The target was a DUF4142 domain-containing protein from Pedobacter: MVYQIMHLFQRHPITLLLLGMLLSACHKEDPTGYDMPVSTFAEVVVRKNVYQIALAQEMELLQHDDNLFTLAAKRKRQSEEFIREISNATSTPENVNNLTLHEEDKSRIMELRTLPGADYREGLITLLMDADQELIALHVKASSSTGVADESIRNWAAGKLPLLKENLNEVQQIK

The starting binder was a nanobody (VHH): QVQLQESGGGLVQAGGSLRLSCAASGNISRFDAMGWYRQAPGKEREFVAAILIFDLTAYADSVKGRFTISRDNAKNTVYLQMNSLKPEDTAVYYCASGSLEYWGQGTQVTVSS

Computed backbone of the complex, before any changes:
Amino acid sequence: MVYQIMHLFQRHPITLLLLGMLLSACHKEDPTGYDMPVSTFAEVVVRKNVYQIALAQEMELLQHDDNLFTLAAKRKRQSEEFIREISNATSTPENVNNLTLHEEDKSRIMELRTLPGADYREGLITLLMDADQELIALHVKASSSTGVADESIRNWAAGKLPLLKENLNEVQQIK
Amino acid sequence: QVQLQESGGGLVQAGGSLRLSCAASGNISRFDAMGWYRQAPGKEREFVAAILIFDLTAYADSVKGRFTISRDNAKNTVYLQMNSLKPEDTAVYYCASGSLEYWGQGTQVTVSS
């Protein structure tokens, strides 16, 4: 009698359902720490990488034996990959006709171009370091406990950090 | 693979104008910069002008204010408008990608005094 009743309780669909609901409730209970919308992160990643492509093309204007010139193709390719990957991962398909260089970023490039010779090169290095630091900070925030709620996007953001830190280190060593 | 074809070169008197064209074919990325380079006899090839992402442009100091680069994306063509030409502008002009991976065959520009 008792063993048959316990067997029914252990195998009853309601009992398994309640246990599953408790486990789900505990895991999903409160993601209120996350405060970066996925769409906001995707838009900023795209903007920052469009700026990186523009800076890489400024590097292409240097003499072809300059160490910055030799980095340009790699940087441009990396930024194109960032844009493609985040657009795919977030269901924000690339809108080729609507990609723009943000006015603040354009203004920084226009100001850079007012500088003569060696000052232009030093200014470009400064813009590259600032842009690299901004991307690192963005990816650190996005992958944090206050970042993006979507785990796959947090993992993508964190996975890019070694590359971004290497980019910053490469520019710092050129000086 | 990208193929580049220049045209529009020729003989012109000092103070005159020419417009060069560079027709591009093949797999051209929307992020590709395009540029003009020139090489005078016995001299190194030198930068003239480039058109970058979002139609940002750059010019060598020696041509700034006289030359204008532009792009027609519908025709996959880049133009170099050369005004106030000087004998020092005499060279073979080459179209190239910003990475310098792809080059055209060149077109001769001769500016007579």
């Amino acid at each position: 009698m008792v063993y048959q009743i316990m067997h029914l309780f252990q195998r009853h669909p309601i009992t398994l359902l309640l246990l599953g609901m408790l486990l789900s409730a505990c895991h999903k209970e409160d993601p209120t720490g996350y405060d970066m919308p996925v769409s906001t992160f995707a838009e900023v990643v795209v903007r920052k990488n469009v700026y990186q492509i523009a800076l890489a093309q400024e590097m292409e204007l240097l003499q072809h034996d300059d160490n910055l010139f030799t980095l340009a193709a790699k940087r441009k390719r990396q930024s194109e990959e960032f844009i493609r990957e985040i657009s795919n991962a977030t269901s924000t398909p690339e809108n080729v006709n609507n990609l723009t260089l943000h006015e603040e970023d354009k203004s920084r490039i226009m100001e850079l171009r007012t500088l003569p010779g060696a000052d232009y090169r030093e200014g470009l290095i400064t813009l590259l370091m600032d842009a690299d630091q901004e991307l690192i900070a963005l990816h650190v925030k996005a992958s944090s406990s206050t970042g993006v709620a979507d785990e796959s996007i947090r993992n993508w953001a964190a996975g890019k950090l070694p590359l971004l830190k290497e980019n910053l280190n490469e520019v710092q060593q050129i000086k | 693979q990208v193929q580049l074809q220049e045209s529009g070169g020729g003989l012109v008197q000092a103070g005159g104008s020419l417009r060069l064209s560079c027709a591009a074919s093949g797999n051209i990325s929307r992020f590709d910069a395009m540029g003009w380079y020139r090489q005078a006899p016995g001299k190194e090839r030198e930068f003239v002008a480039a058109i970058l992402i979002f139609d940002l442009t750059a010019y060598a100091d020696s041509v700034k204010g006289r030359f204008t680069i532009s792009r027609d994306n519908a025709k996959n063509t880049v133009y170099l408008q050369m005004n106030s030409l000087k004998p020092e502008d005499t060279a073979v002009y080459y179209c190239a990608s910003g990475s310098l991976e792809y080059w055209g065959q060149g077109t001769q520009v001769t500016v007579s005094s």

The site was largely helical, with a loop contributing target Leu99, Thr100 and Leu101. In the starting complex, binder Phe54 in CDR2 lay against that loop and target Val50, while binder Phe31 in CDR1 met target Ile53, Glu80 and Leu99. Both CDRs made backbone hydrogen bonds to target Gln57. Binder Phe47 and Ala58 covered target Leu61, and binder Leu100 in CDR3 reached target Phe69.

All structures here were computed, and every effect on binding was judged from a structure prediction model's assessment of the interface, not from measurement. Numbering runs sequentially along each chain and follows no antibody scheme. All mutations were in the binder, and each mutant was built on and compared with the baseline, the best design up to that point.

## Mutant 1: R30E+A58V

R30E+A58V ranked lower than the starting design. In CDR1, Arg30 had rested against target Val96, whereas glutamate found no lasting partner. In CDR2, valine kept the contact that Ala58 had made with target Leu61. Either the charge reversal or the added bulk could have been responsible, and new contacts elsewhere, with target Leu101 and Gln63, did not compensate.

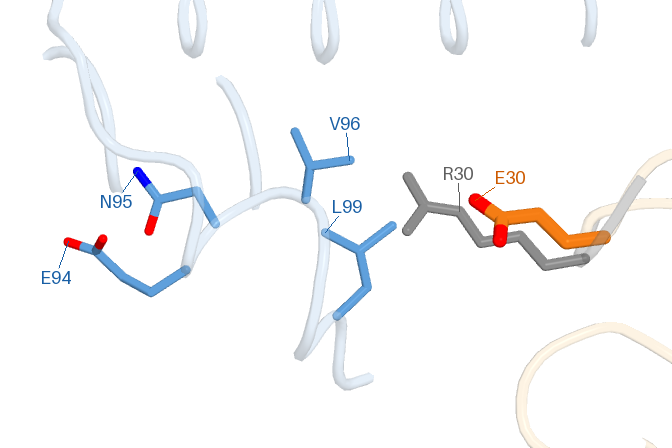
R30E beside target Glu94, Asn95, Val96 and Leu99, with the old side chain gray, the new one orange and target residues blue, as in all close-ups. These views use one predicted model apiece and draw its polar contacts as dashes; the discussion ignores those that don't recur across predictions.

## Mutant 2: L56N+G98S

L56N+G98S was predicted to destabilize the complex. Leu56 in CDR2 had leaned on target Lys106, which the polar asparagine only grazed. Ser98 in CDR3 gained a hydrogen bond to target Glu60, while binder Ala33 lost touch with target Gln57. The new bond apparently counted for less than the accompanying changes, although the cost could not be assigned to either mutation.

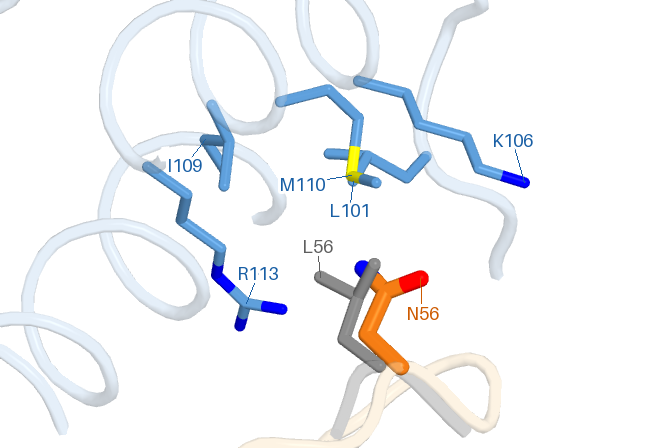
L56N among target Leu101, Lys106, Ile109, Met110 and Arg113.

## Mutant 3: L52H+G98H

L52H+G98H gave a large predicted loss. In CDR2, His52 kept leucine's contact with target Gln57 and added a hydrogen bond, and His98 pressed against target Glu60, which glycine had only skimmed. However, binder Ile53 lost its contacts with target Ala54 and Gln57, including its backbone hydrogen bond. Accommodating one or both rings may have displaced CDR2.

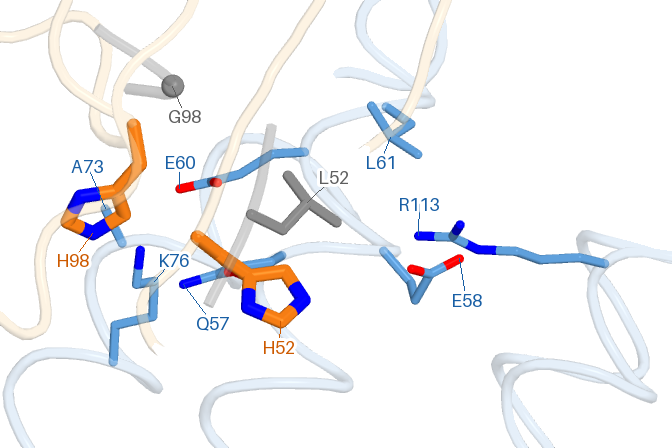
L52H+G98H with nearby target residues, including Gln57, Glu58, Glu60 and Leu61.

## Mutant 4: T57I

T57I was predicted to be tolerated, without advantage, and was not kept. This CDR2 residue hydrogen-bonded to target Arg113 through its backbone, which isoleucine did as readily as threonine. Small shifts elsewhere seemed to cancel: binder Phe31 lost its hydrogen bond to target Gln57, for example, while binder Phe54 gained contact with target Ile53 and Ala54.

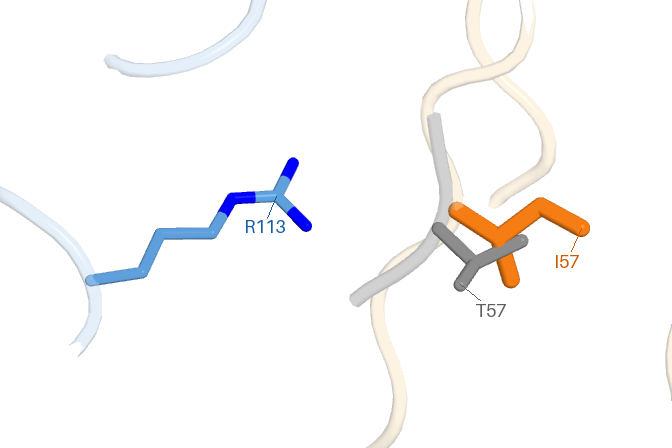
T57I next to target Arg113.

## Mutant 5: R30K

R30K ranked about level with the baseline, which stayed in place. Lysine lay against target Val96 just as arginine had. Both side chains are long, flexible and positively charged, so the guanidinium group itself appeared to offer nothing special here.

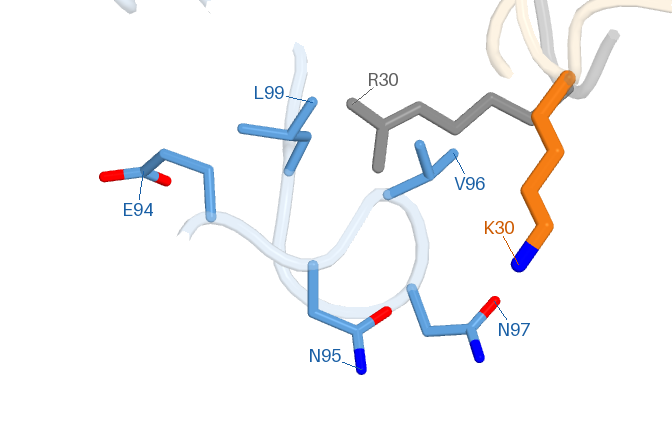
R30K near target Glu94, Asn95, Val96, Asn97 and Leu99.

## Mutant 6: A50G

A50G brought neither a predicted gain nor a loss and was set aside. Ala50 in CDR2 had only brushed target Leu61, and glycine made no consistent contact. A methyl group so marginal to the interface was probably contributing little.

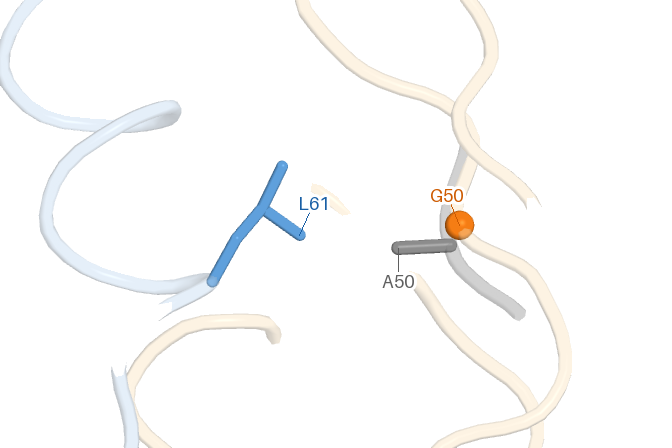
A50G beside target Leu61.

## Mutant 7: D32V

D32V was predicted to be severely damaging. Asp32 in CDR1 had made only glancing contact with target Gln57 and Lys76, yet with valine the nanobody could no longer be placed reliably on the target. Such sparse contacts did not explain the size of the effect. The carboxylate may have complemented the lysine's charge or helped to shape CDR1.

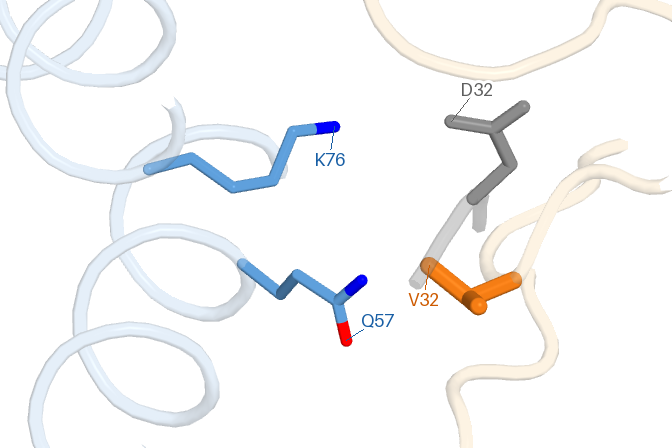
D32V laid onto the baseline pose, with target Gln57 and Lys76.

## Mutant 8: I53S

I53S was a better predicted binder and became the baseline. The CDR2 isoleucine had touched target Ile53, Ala54 and Gln57. Serine gave up that packing but kept the backbone hydrogen bond to Gln57 and added a side-chain bond to the same residue. Its neighbor, binder Phe54, now settled against target Ile53 and Ala54. A small hydroxyl side chain plausibly suited the glutamine amide while leaving the nonpolar surface to the ring.

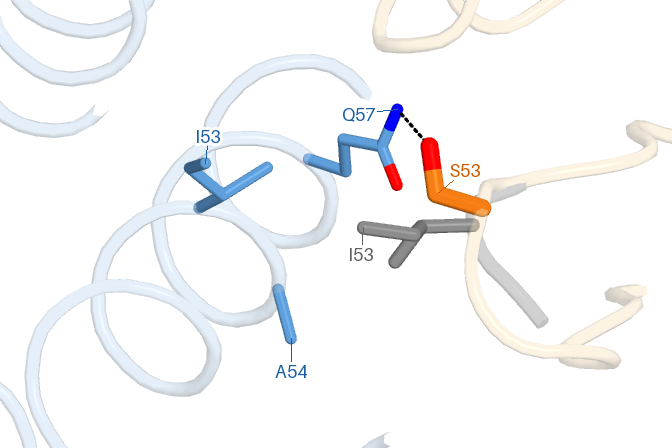
I53S facing target Ile53, Ala54 and Gln57.

## Mutant 9: F54L

F54L ranked far below the new baseline. The phenyl ring had occupied a mostly hydrophobic patch formed by target Val50, Ile53, Ala54, Leu99, Thr100 and Leu101, and the mutant had no dependable binding geometry. Hydrophobicity alone was evidently insufficient, perhaps because leucine lacks the reach and flat face needed to span helix and loop.

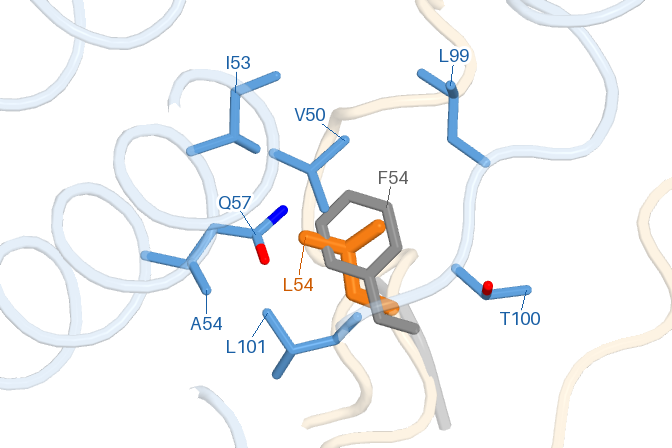
F54L amid target residues including Val50, Ile53, Ala54, Leu99 and Leu101.

## Mutant 10: R30S

R30S was predicted to be neutral and was not carried forward. In this baseline, Arg30 lay along target Val96 and hydrogen-bonded to its backbone and to target Asn97. Serine sustained none of these interactions, which suggested that they were worth little, as is common where water competes for polar groups.

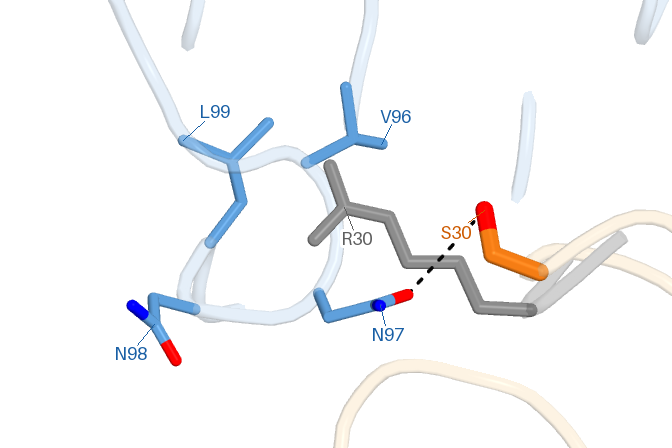
R30S alongside target Val96, Asn97, Asn98 and Leu99.

## Mutant 11: D32I+L56Y

D32I+L56Y was a far poorer predicted binder. Binder Asp32 by now formed a salt bridge with target Lys76, and binder Leu56 still met target Lys106. The mutant's placement was too uncertain for its contacts to be read. Given D32V, removal of the aspartate was the likelier cause, but the tyrosine's own effect remained unknown.

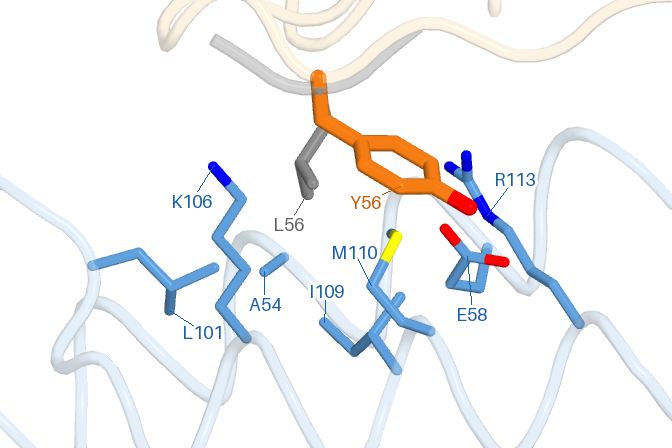
L56Y superimposed on the baseline pose, near target residues including Leu101, Lys106, Ile109 and Met110.

## Mutant 12: D32N

D32N was predicted to destabilize the complex greatly. Asparagine nearly matches aspartate in size and shape but cannot form the salt bridge to target Lys76, and no well-defined complex emerged. Together with the valine and isoleucine mutants, this pointed to the negative charge as the important property at binder position 32.

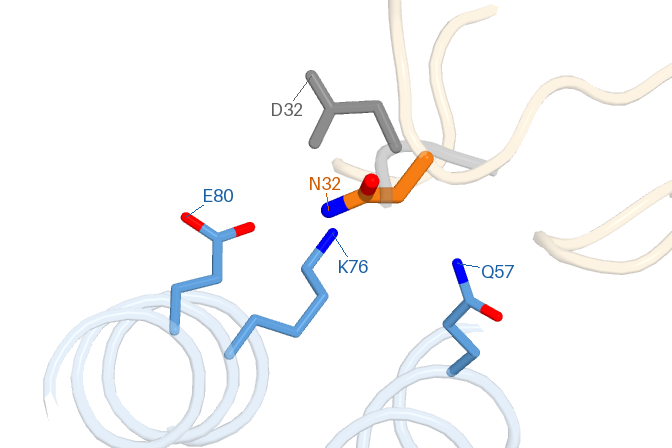
D32N overlaid on the baseline pose, with target Gln57, Lys76 and Glu80.

## Mutant 13: F31P+L52V

F31P+L52V ranked far lower. Binder Phe31 had engaged target Ile53, Glu80 and Leu99, and both its backbone and binder Leu52 had met target Gln57. The mutant adopted no trustworthy orientation. Proline removes the aromatic ring and the backbone NH and restricts loop shape, making it a reasonable suspect, though the shorter valine could also have contributed.

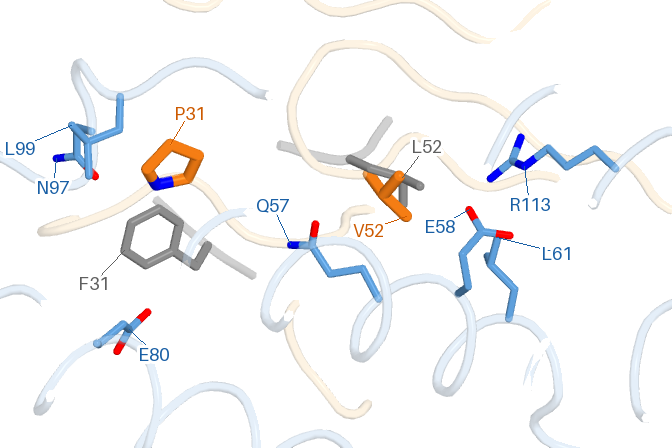
F31P+L52V with target residues including Gln57, Leu61, Glu80 and Leu99.

## Mutant 14: G98K

G98K produced a predicted loss. Binder Gly98 had been at the limit of contact with target Glu60 and Phe69, and lysine merely brushed Glu60, forming no salt bridge despite its opposite charge. The contacts gave no clear reason. Since every mutant replacing this glycine ranked lower, CDR3 may have benefited from its small size or flexibility.

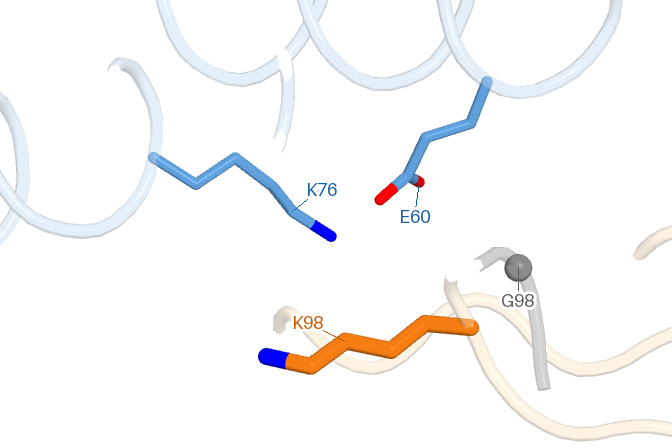
G98K near target Glu60 and Lys76.

## Mutant 15: S29M+R30A

S29M+R30A was predicted to be damaging. In CDR1, methionine lost the hydrogen bond from Ser29 to target Glu80, and Ala30 scarcely reached target Val96 and Asn97. Binder Leu56 also parted from target Lys106. Because shortening Arg30 to serine had been tolerated, suspicion fell more on S29M, although it was never tested alone.

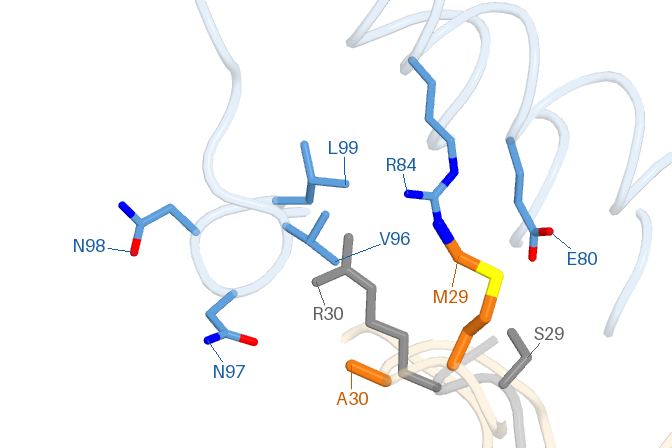
S29M+R30A with target residues including Glu80, Arg84, Val96 and Asn97.

## Mutant 16: R30W+L56M

R30W+L56M was predicted to be advantageous, and both mutations joined I53S in the baseline. Tryptophan exchanged arginine's hydrogen bonds for nonpolar contact spanning target Val96 and Leu99. Methionine kept leucine's contact with target Lys106 and extended to Leu101, Ile109 and Met110. A broad ring and a flexible, unbranched chain each seemed to cover more hydrophobic surface, but their contributions could not be separated.

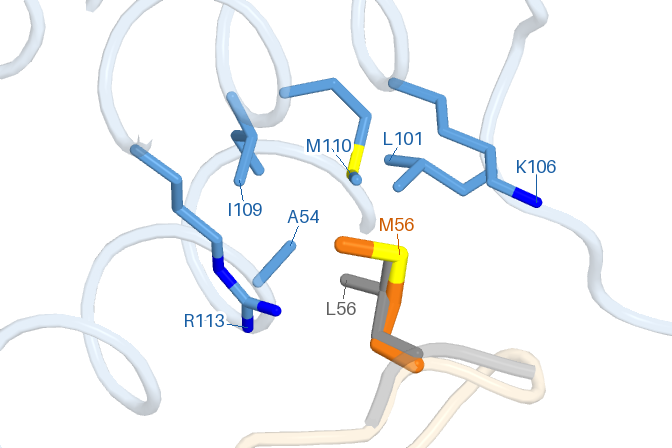
L56M among target Ala54, Leu101, Lys106, Ile109, Met110 and Arg113.

## Mutant 17: F31Y

F31Y gave a large predicted gain and was retained. Tyrosine preserved the contacts with target Ile53 and Glu80 and the backbone hydrogen bond to Gln57, and it also reached target Lys76 and Arg77. Binder Trp30 gained contact with target Ile53 and Glu80. The hydroxyl probably suited this charged stretch of helix, although no hydrogen bond from it was identified. The gain came even though binder Ser29 lost its bond to target Glu80 and binder Asp32 approached the like-charged target Glu60.

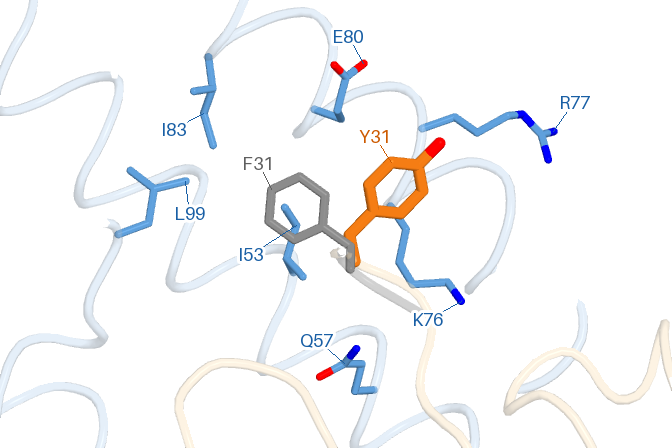
F31Y with target residues including Ile53, Gln57, Lys76, Arg77 and Glu80.

## The final design and the target's preferences

The best design, R30W+F31Y+I53S+L56M, ranked far above the start and had a confidently predicted interface: QVQLQESGGGLVQAGGSLRLSCAASGNISWYDAMGWYRQAPGKEREFVAAILSFDMTAYADSVKGRFTISRDNAKNTVYLQMNSLKPEDTAVYYCASGSLEYWGQGTQVTVSS

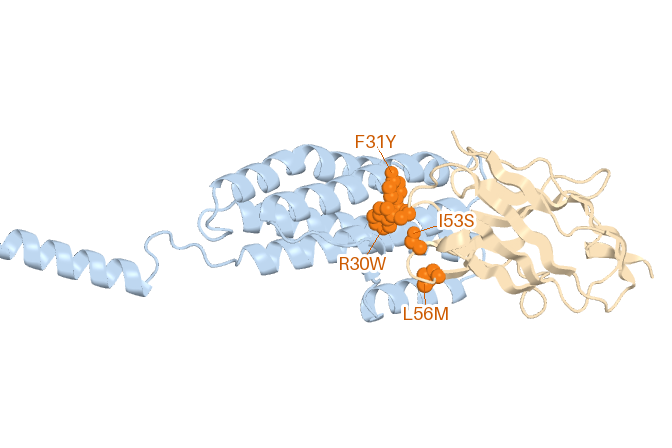
The whole final complex, with the target pale blue, the binder pale orange and side chains that differ from the start as orange spheres.

The predictions favored aromatic side chains arranged around a few specific polar interactions. In CDR2, they called for Phe54 on the hydrophobic patch between target Val50, Ile53 and Ala54 and the Leu99 to Leu101 loop, with a small, polar Ser53 bonding to target Gln57. In CDR1, they favored Tyr31 against target Lys76, Arg77 and Glu80, and negatively charged Asp32 paired with target Lys76.

Binder Trp30 and Met56 were favored as a pair. In the final complex, the tryptophan covered target Ile53, Glu80, Ile83, Val96 and Leu99, while the methionine retained target Leu101 and Lys106. Binder Phe47 and Ala58 on target Leu61, and binder Leu100 on target His64 and Phe69, supplied further packing. Binder positions 50 and 57 each tolerated the one substitution tried.

The clearest changes to avoid in the binder, by these predictions, were removing the charge of Asp32, exchanging Phe54 for leucine and replacing Gly98 with lysine. Proline at position 31 and substitutions of Leu52 or Ser29 were suspect, though seen only in combination. An added hydrogen bond did not by itself ensure a predicted gain: the mutants that ranked higher kept the backbone bonds to target Gln57 while extending aromatic contact nearby.